# Minibinder substitutions against a Suppressor of fused-like domain

A phenylalanine on a β-strand, surrounded by tyrosines and acidic side chains, marked the binding site on this Suppressor of fused-like domain-containing protein from Eubacteriales. Nothing here was measured; every structure and outcome was a computed prediction.

Target: MDKKKAYDKITRYLKSHYIKYFCDIYENTEQINMAYNGYPNCPDNTIESCIFFHSNCMEYRAYFTNLGAEICRNSSCRTELFRLFNFINAMVWPCVTDVYASNLYHPSYLYTPRIYMTEDGCYDITATIVIPYDFYEVAQLETEDYLTACIPELMDNLSVVIFGLLLEQFSIEEAINFVKTEVLNEK

Starting 63-residue binder: NLFQKIVSKTLEEFDKSGKGFDFDFLMEIFKKELDKHGVSPEKRNRLFRSFFRLAIKLDKENQ

Each trial modified the current lead, meaning the best design up to that point. Residues belong to the binder unless labelled as the target's.

## Trial 1: Asp24→Asn

Asp24, in helix 2, had no stable target contact. The variant's predicted grip loosened. Asn24 grazed target Tyr21 and Phe22, while Arg46 lost its links to target Asn66 and Asp124. Those distant losses may have mattered, though their cause was unclear.

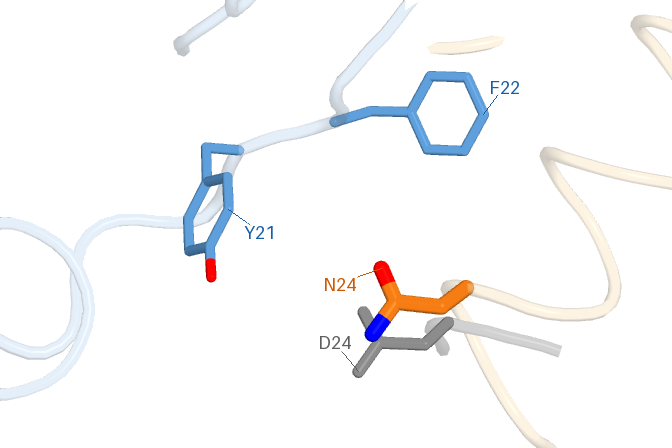
Asp24→Asn near target Tyr21 and Phe22, with the old side chain gray, the new one orange and target residues blue. Each close-up shows one of several predicted models, with close polar atoms joined by dashes; the text follows the consensus of the predictions, so the two can differ.

## Trial 2: Phe52→Val

Phe52, in helix 3, lay against target Lys20, Tyr21, Phe22, Asn33, Met34 and Ala35. Predicted binding went down. Valine only brushed the Asn33–Ala35 stretch, probably being too short to cover the patch the ring had filled.

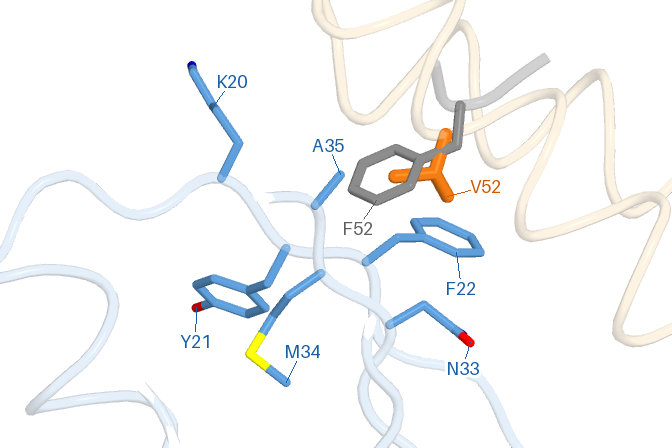
Phe52→Val with target Lys20–Phe22 and Asn33–Ala35.

## Trial 3: Phe48→Ile

Phe48, in helix 3, rested on target Phe22 and Asp24. The computed effect on binding was favorable, making this the current lead. Ile48 kept only the Phe22 contact, while Arg44 reached target Tyr26 and Arg46 paired with target Glu48. The smaller side chain may have let helix 3 settle differently.

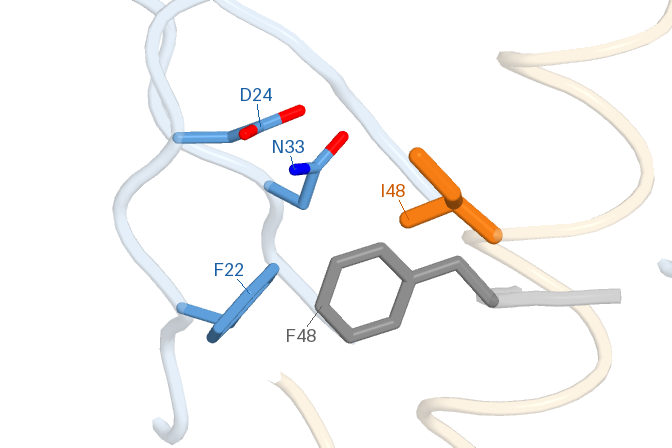
Phe48→Ile with target Phe22, Asp24 and Asn33.

## Trial 4: Pro41→Gly + Arg44→Phe + Arg46→Glu + Arg49→Thr

Along helix 3, Pro41 and Arg44 touched target Tyr26. Arg44 also formed a salt bridge with target Asp24, as did Arg46 and Arg49 with target Glu48 and Asp124. This variant was predicted to be a far worse binder than the current lead. The pose shifted, Glu46 had no steady partner, and Phe44 merely leaned on target Asp24. Stripping positive charge from an acidic interface was a likely cause.

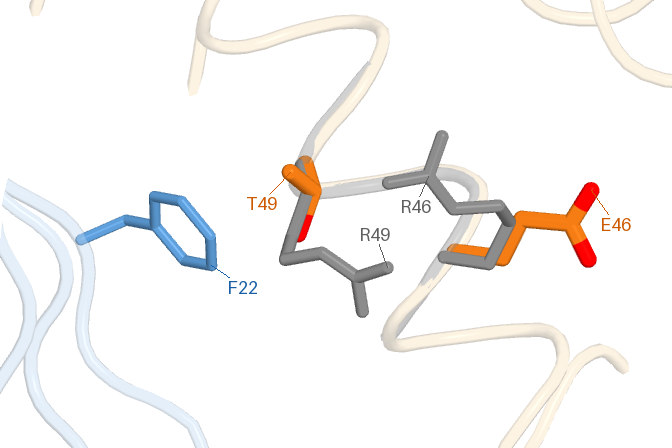
Arg49→Thr and Arg46→Glu with target Phe22, the old binder laid onto the new pose.

## Trial 5: Pro41→Val + Arg46→Lys + Arg49→Ile + Phe52→Tyr

These positions spanned target Tyr26, the Glu48/Asp124 pair and the patch around Phe22. The modelled grip loosened sharply. No reliable pose emerged, so the damage could not be traced, but keeping a positive charge at 46 and a ring at 52 was not enough.

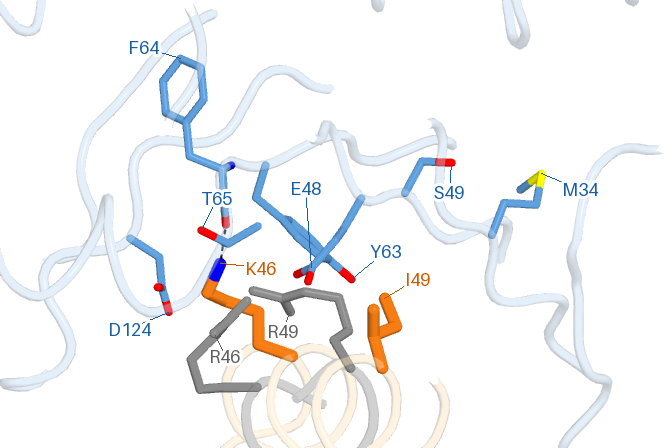
Arg46→Lys and Arg49→Ile with target Glu48, Tyr63, Phe64 and Asp124.

## Trial 6: Glu28→Ile + Asn45→Ala + Arg53→Lys + Asp59→Gly

Glu28 grazed target Phe22, and Asn45 lightly met target Asn33, Tyr63 and their neighbours. Arg53 paired with target Asp44 and Glu48, and Asp59 with target Lys20. Predicted binding fell steeply, and the binder could not be placed with confidence. Glycine may have cost both a salt bridge and helix stability, but no substitution was isolated.

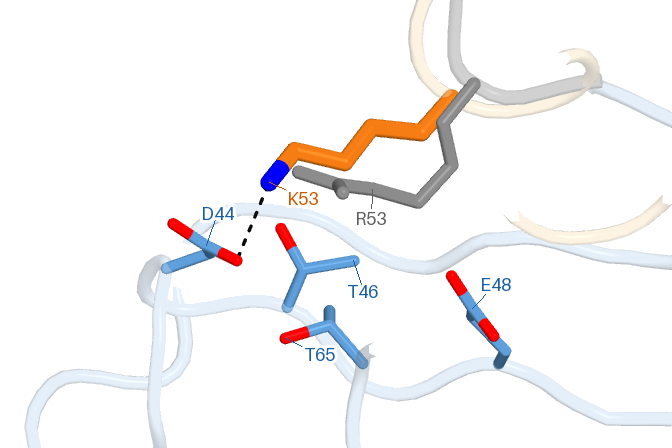
Arg53→Lys with target Asp44, Thr46, Glu48 and Thr65.

## Trial 7: Asn1→Ser + Glu42→Gln + Ile48→Phe + Ile56→Met

Asn1 was off the interface, Glu42 sat against the like-charged target Asp120, Ile48 touched target Phe22, and Ile56 touched target Lys20. The predicted effect was strongly unfavorable. Gln42 moved to target Cys122, Met56 added target Ala35, and Arg46 lost its salt bridge to target Glu48. Restoring Phe48 undid the earlier gain and plausibly contributed, without clearly explaining so large a drop.

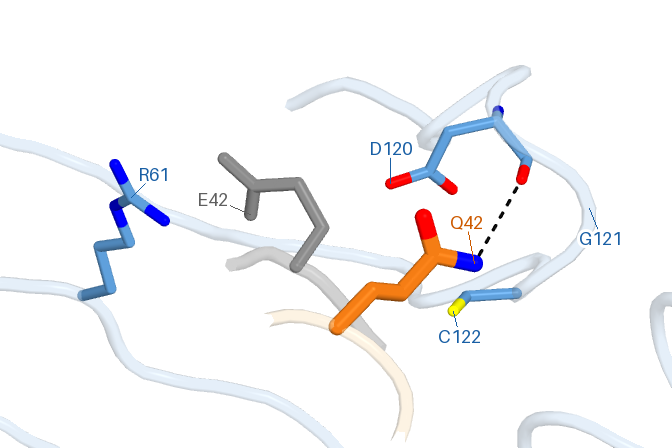
Glu42→Gln with target Arg61 and Asp120–Cys122.

## Trial 8: Arg44→Phe

Arg44 paired with target Asp24 and lay against target Tyr26. The variant was predicted to bind far worse, with no dependable pose. Arginine can offer a charge to a carboxylate and a flat face to an aromatic ring. Phenylalanine offers only the latter, which apparently did not suffice.

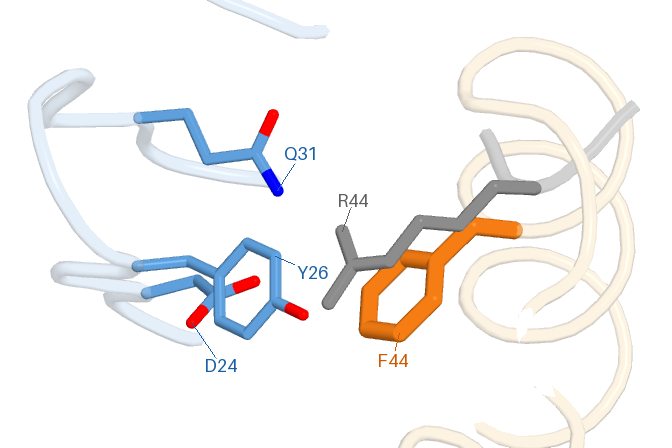
Arg44→Phe with target Asp24, Tyr26 and Gln31.

## Trial 9: Lys31→Leu

Lys31, in helix 2, lay across target Phe22 and Asp24, forming a salt bridge with the latter. The predicted grip neither tightened nor loosened, and the current lead stayed. Leucine kept the packing without the charge, suggesting that this salt bridge was dispensable.

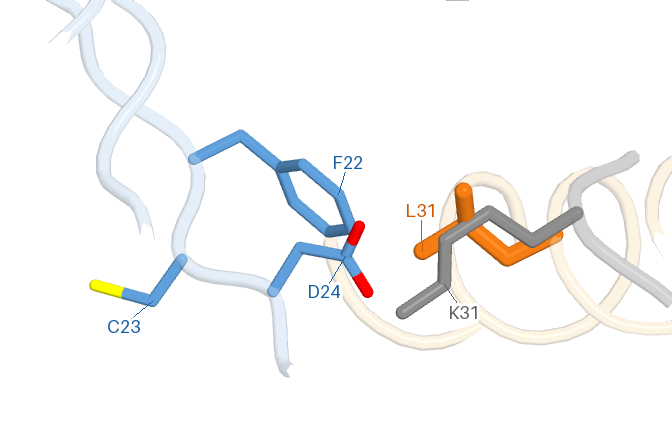
Lys31→Leu with target Phe22, Cys23 and Asp24.

## Trial 10: Pro41→Val

Pro41 met target Tyr26 at the start of helix 3. Computed binding went far down. Valine still touched that tyrosine, and Phe52's loss of target Asn33 seemed too small an explanation. Proline suits the first turn of a helix, so its backbone rigidity may have been what counted.

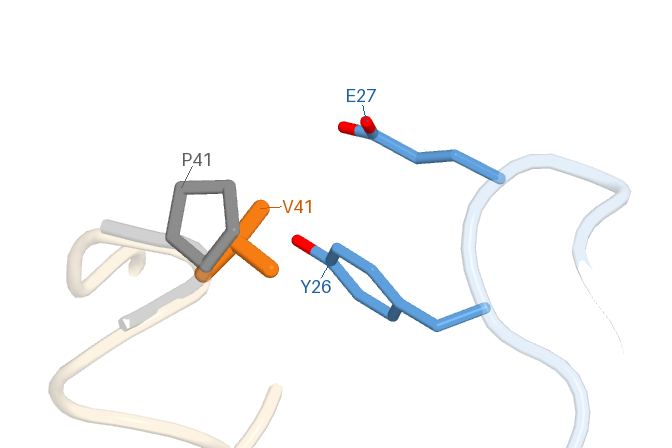
Pro41→Val with target Tyr26 and Glu27.

## Trial 11: Lys31→Arg + Lys43→Arg + Arg49→Glu + Phe52→Glu

Lys31 paired with target Asp24, Lys43 grazed target Cys122, Arg49 bridged target Glu48 and Asp124, and Phe52 covered the patch around target Phe22. The predicted effect was severely unfavorable, and no convincing pose remained. Glu49 would have faced like charges and Glu52 would have replaced a well-packed ring with a carboxylate; either could have been responsible.

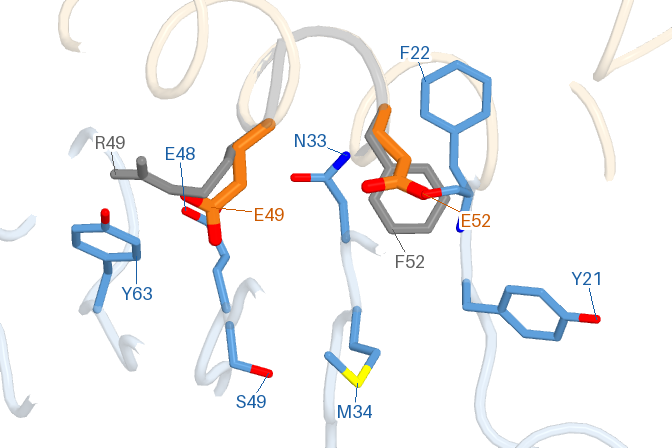
Arg49→Glu and Phe52→Glu with target Phe22, Asn33, Glu48 and Tyr63, the variant laid onto the earlier design's pose.

## Trial 12: Arg49→Ile + Asp59→Glu

Besides its salt bridges, Arg49 rested on target Cys50 and Tyr63. Asp59 paired with target Lys20. This was a far worse binder in the prediction, again without a trustworthy pose. Glutamate preserved the charge at 59, so losing Arg49 was the likelier cause, though it was not tested alone.

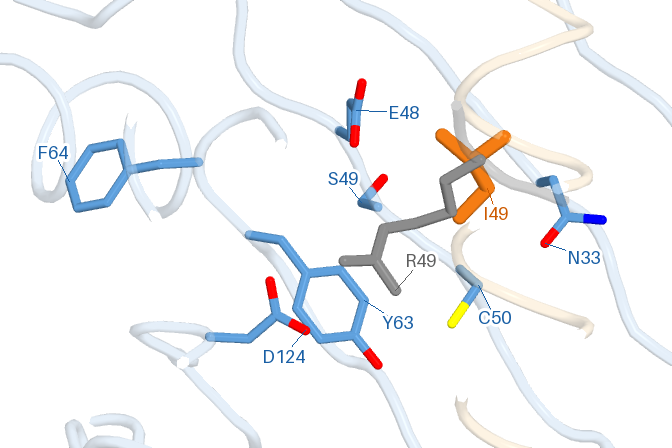
Arg49→Ile with target Glu48, Cys50, Tyr63 and Asp124.

## Trial 13: Glu42→Gln + Arg53→Val

Glu42 pressed against target Asp120, while Arg53 touched target Thr65 and paired with target Asp44 and Glu48. The predicted grip tightened, and the variant became the current lead. Gln42 kept its contact without the like charge, Val53 rested on target Glu48, and Arg46 regained target Cys122. Relieved repulsion may have helped, although Gln42 had also appeared in trial 7's large drop. Arg53's salt bridges were expendable in this combination.

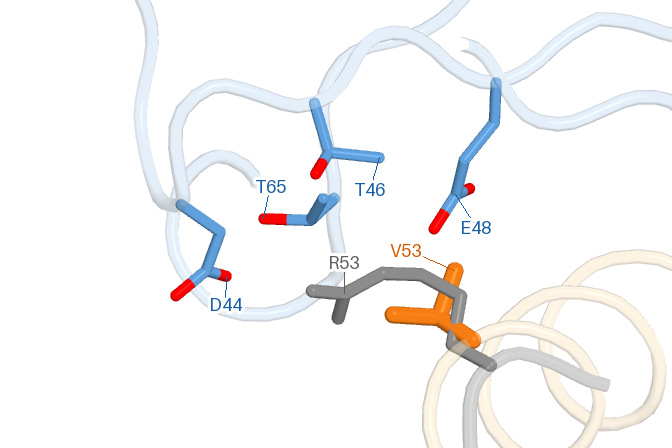
Arg53→Val with target Asp44, Thr46, Glu48 and Thr65.

## Trial 14: Arg46→Thr + Ser50→Gln + Phe52→Trp + Lys60→His

Arg46 bridged target Glu48 and Asp124 and hydrogen-bonded to the target Phe64 backbone. Phe52 filled its usual patch, while Ser50 and Lys60 skimmed target Asn66 and Asn37, respectively. Modelled binding dropped heavily. Trp52 kept the ring's contacts, but Thr46 managed only a backbone hydrogen bond with target Asn66. That pointed to the lost arginine, without clearing the bulkier tryptophan.

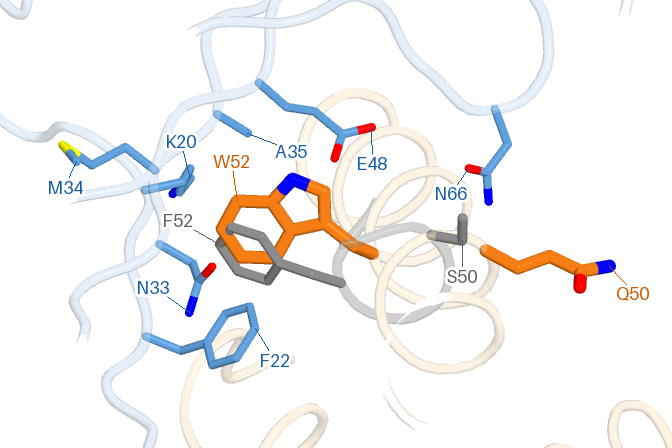
Phe52→Trp and Ser50→Gln with target Lys20, Phe22, Asn33–Ala35 and Asn66.

## Trial 15: Pro41→Asn + Arg46→Met + Phe52→Ser + Ile56→Val

Pro41 touched target Tyr26, Arg46 held the target's acidic pair, Phe52 covered its patch, and Ile56 met target Lys20. The computed effect was very unfavorable. In a shifted pose, Asn41 hardly reached its tyrosine, Met46 made no salt bridge, Ser52 retained only target Phe22, and Val56 moved to target Ala35. Several losses probably added up.

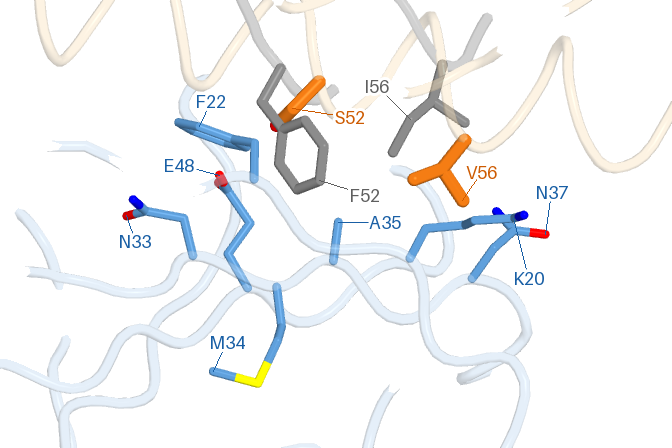
Phe52→Ser and Ile56→Val with target Lys20, Phe22, Asn33–Ala35 and Asn37.

## Trial 16: Leu34→Val

Leu34, in helix 2, made no lasting target contact. The variant was predicted to bind about as well as the current lead and was not kept. Valine also stayed off the interface, which probably explained the tolerance.

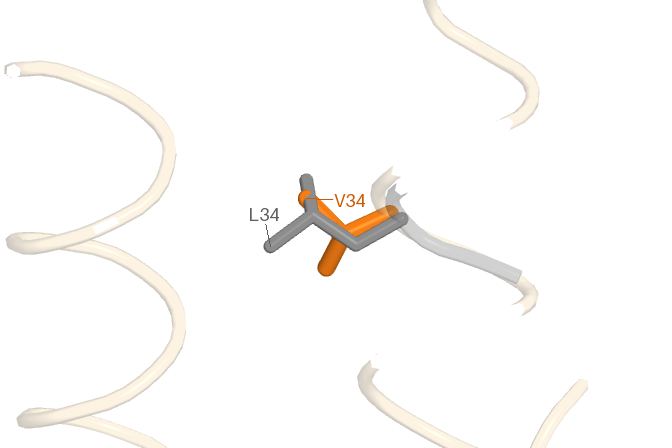
Leu34→Val, with no target residue close enough to be drawn.

## Trial 17: Asp24→Asn + Glu28→Asn + Lys43→Leu + Ile56→Met

Asp24 had no steady partner, Glu28 and Lys43 only brushed target Phe22 and Cys122, respectively, and Ile56 touched target Lys20. The predicted grip tightened, giving a new current lead. Asn28 and Leu43 turned those glancing contacts into packing, Met56 added target Ala35, and Asn45 hydrogen-bonded to target Tyr63, although Ile48 left target Phe22. Fuller packing around the edges may have been the reason. Asn24 alone had been unfavorable in trial 1, so its effect either depended on context or was outweighed.

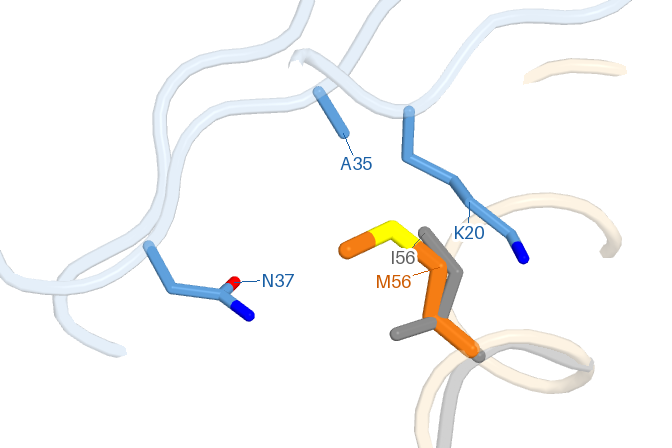
Ile56→Met with target Lys20, Ala35 and Asn37.

## Trial 18: Lys31→Arg + Val39→Pro

Lys31 contacted target Phe22 and Asp24, and Val39, in the loop before helix 3, grazed target Tyr26. Predicted binding was flat, so neither substitution was kept. Arg31 preserved the salt bridge and Pro39 remained peripheral, apparently changing little.

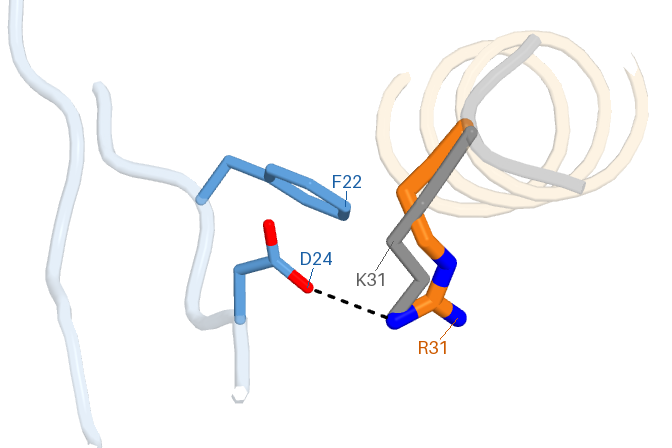
Lys31→Arg with target Phe22 and Asp24.

## The final design and what the target wanted

The best design came from trial 17 and carried Asp24→Asn + Glu28→Asn + Glu42→Gln + Lys43→Leu + Phe48→Ile + Arg53→Val + Ile56→Met. It had a confidently modelled interface and was predicted to bind far better than the start.

Final sequence: NLFQKIVSKTLEEFDKSGKGFDFNFLMNIFKKELDKHGVSPQLRNRLIRSFFVLAMKLDKENQ

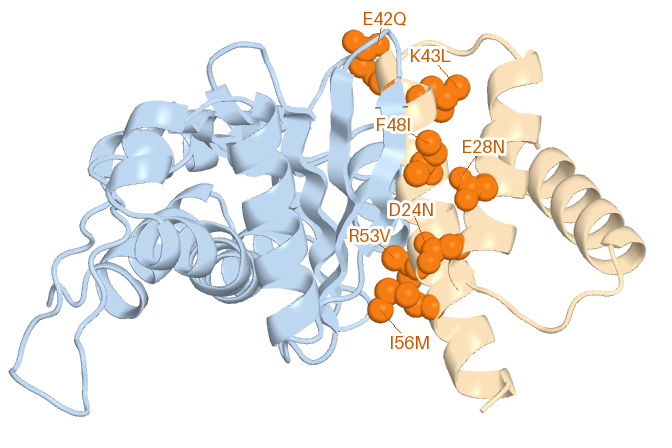
The final complex, with the target pale blue, the binder pale orange and side chains that differ from the start as orange spheres.

The predictions favored an interface carried by helix 3: proline at 41, arginine at 44 against target Asp24 and Tyr26, and a phenylalanine ring at 52 over target Lys20–Phe22 and Asn33–Ala35. They also favored arginines at 46 and 49 facing target Glu48 and Asp124, although those were only ever replaced alongside other residues.

Around that core, they preferred isoleucine to phenylalanine at 48. In combination, they favored neutral Gln42 beside target Asp120, a compact Val53, and packing from Asn28, Leu43 and Met56. Position 31 accepted a long side chain with or without charge. The changes to avoid, on these predictions, were replacing Pro41, shrinking Phe52, and putting neutral or acidic side chains at 44, 46 or 49.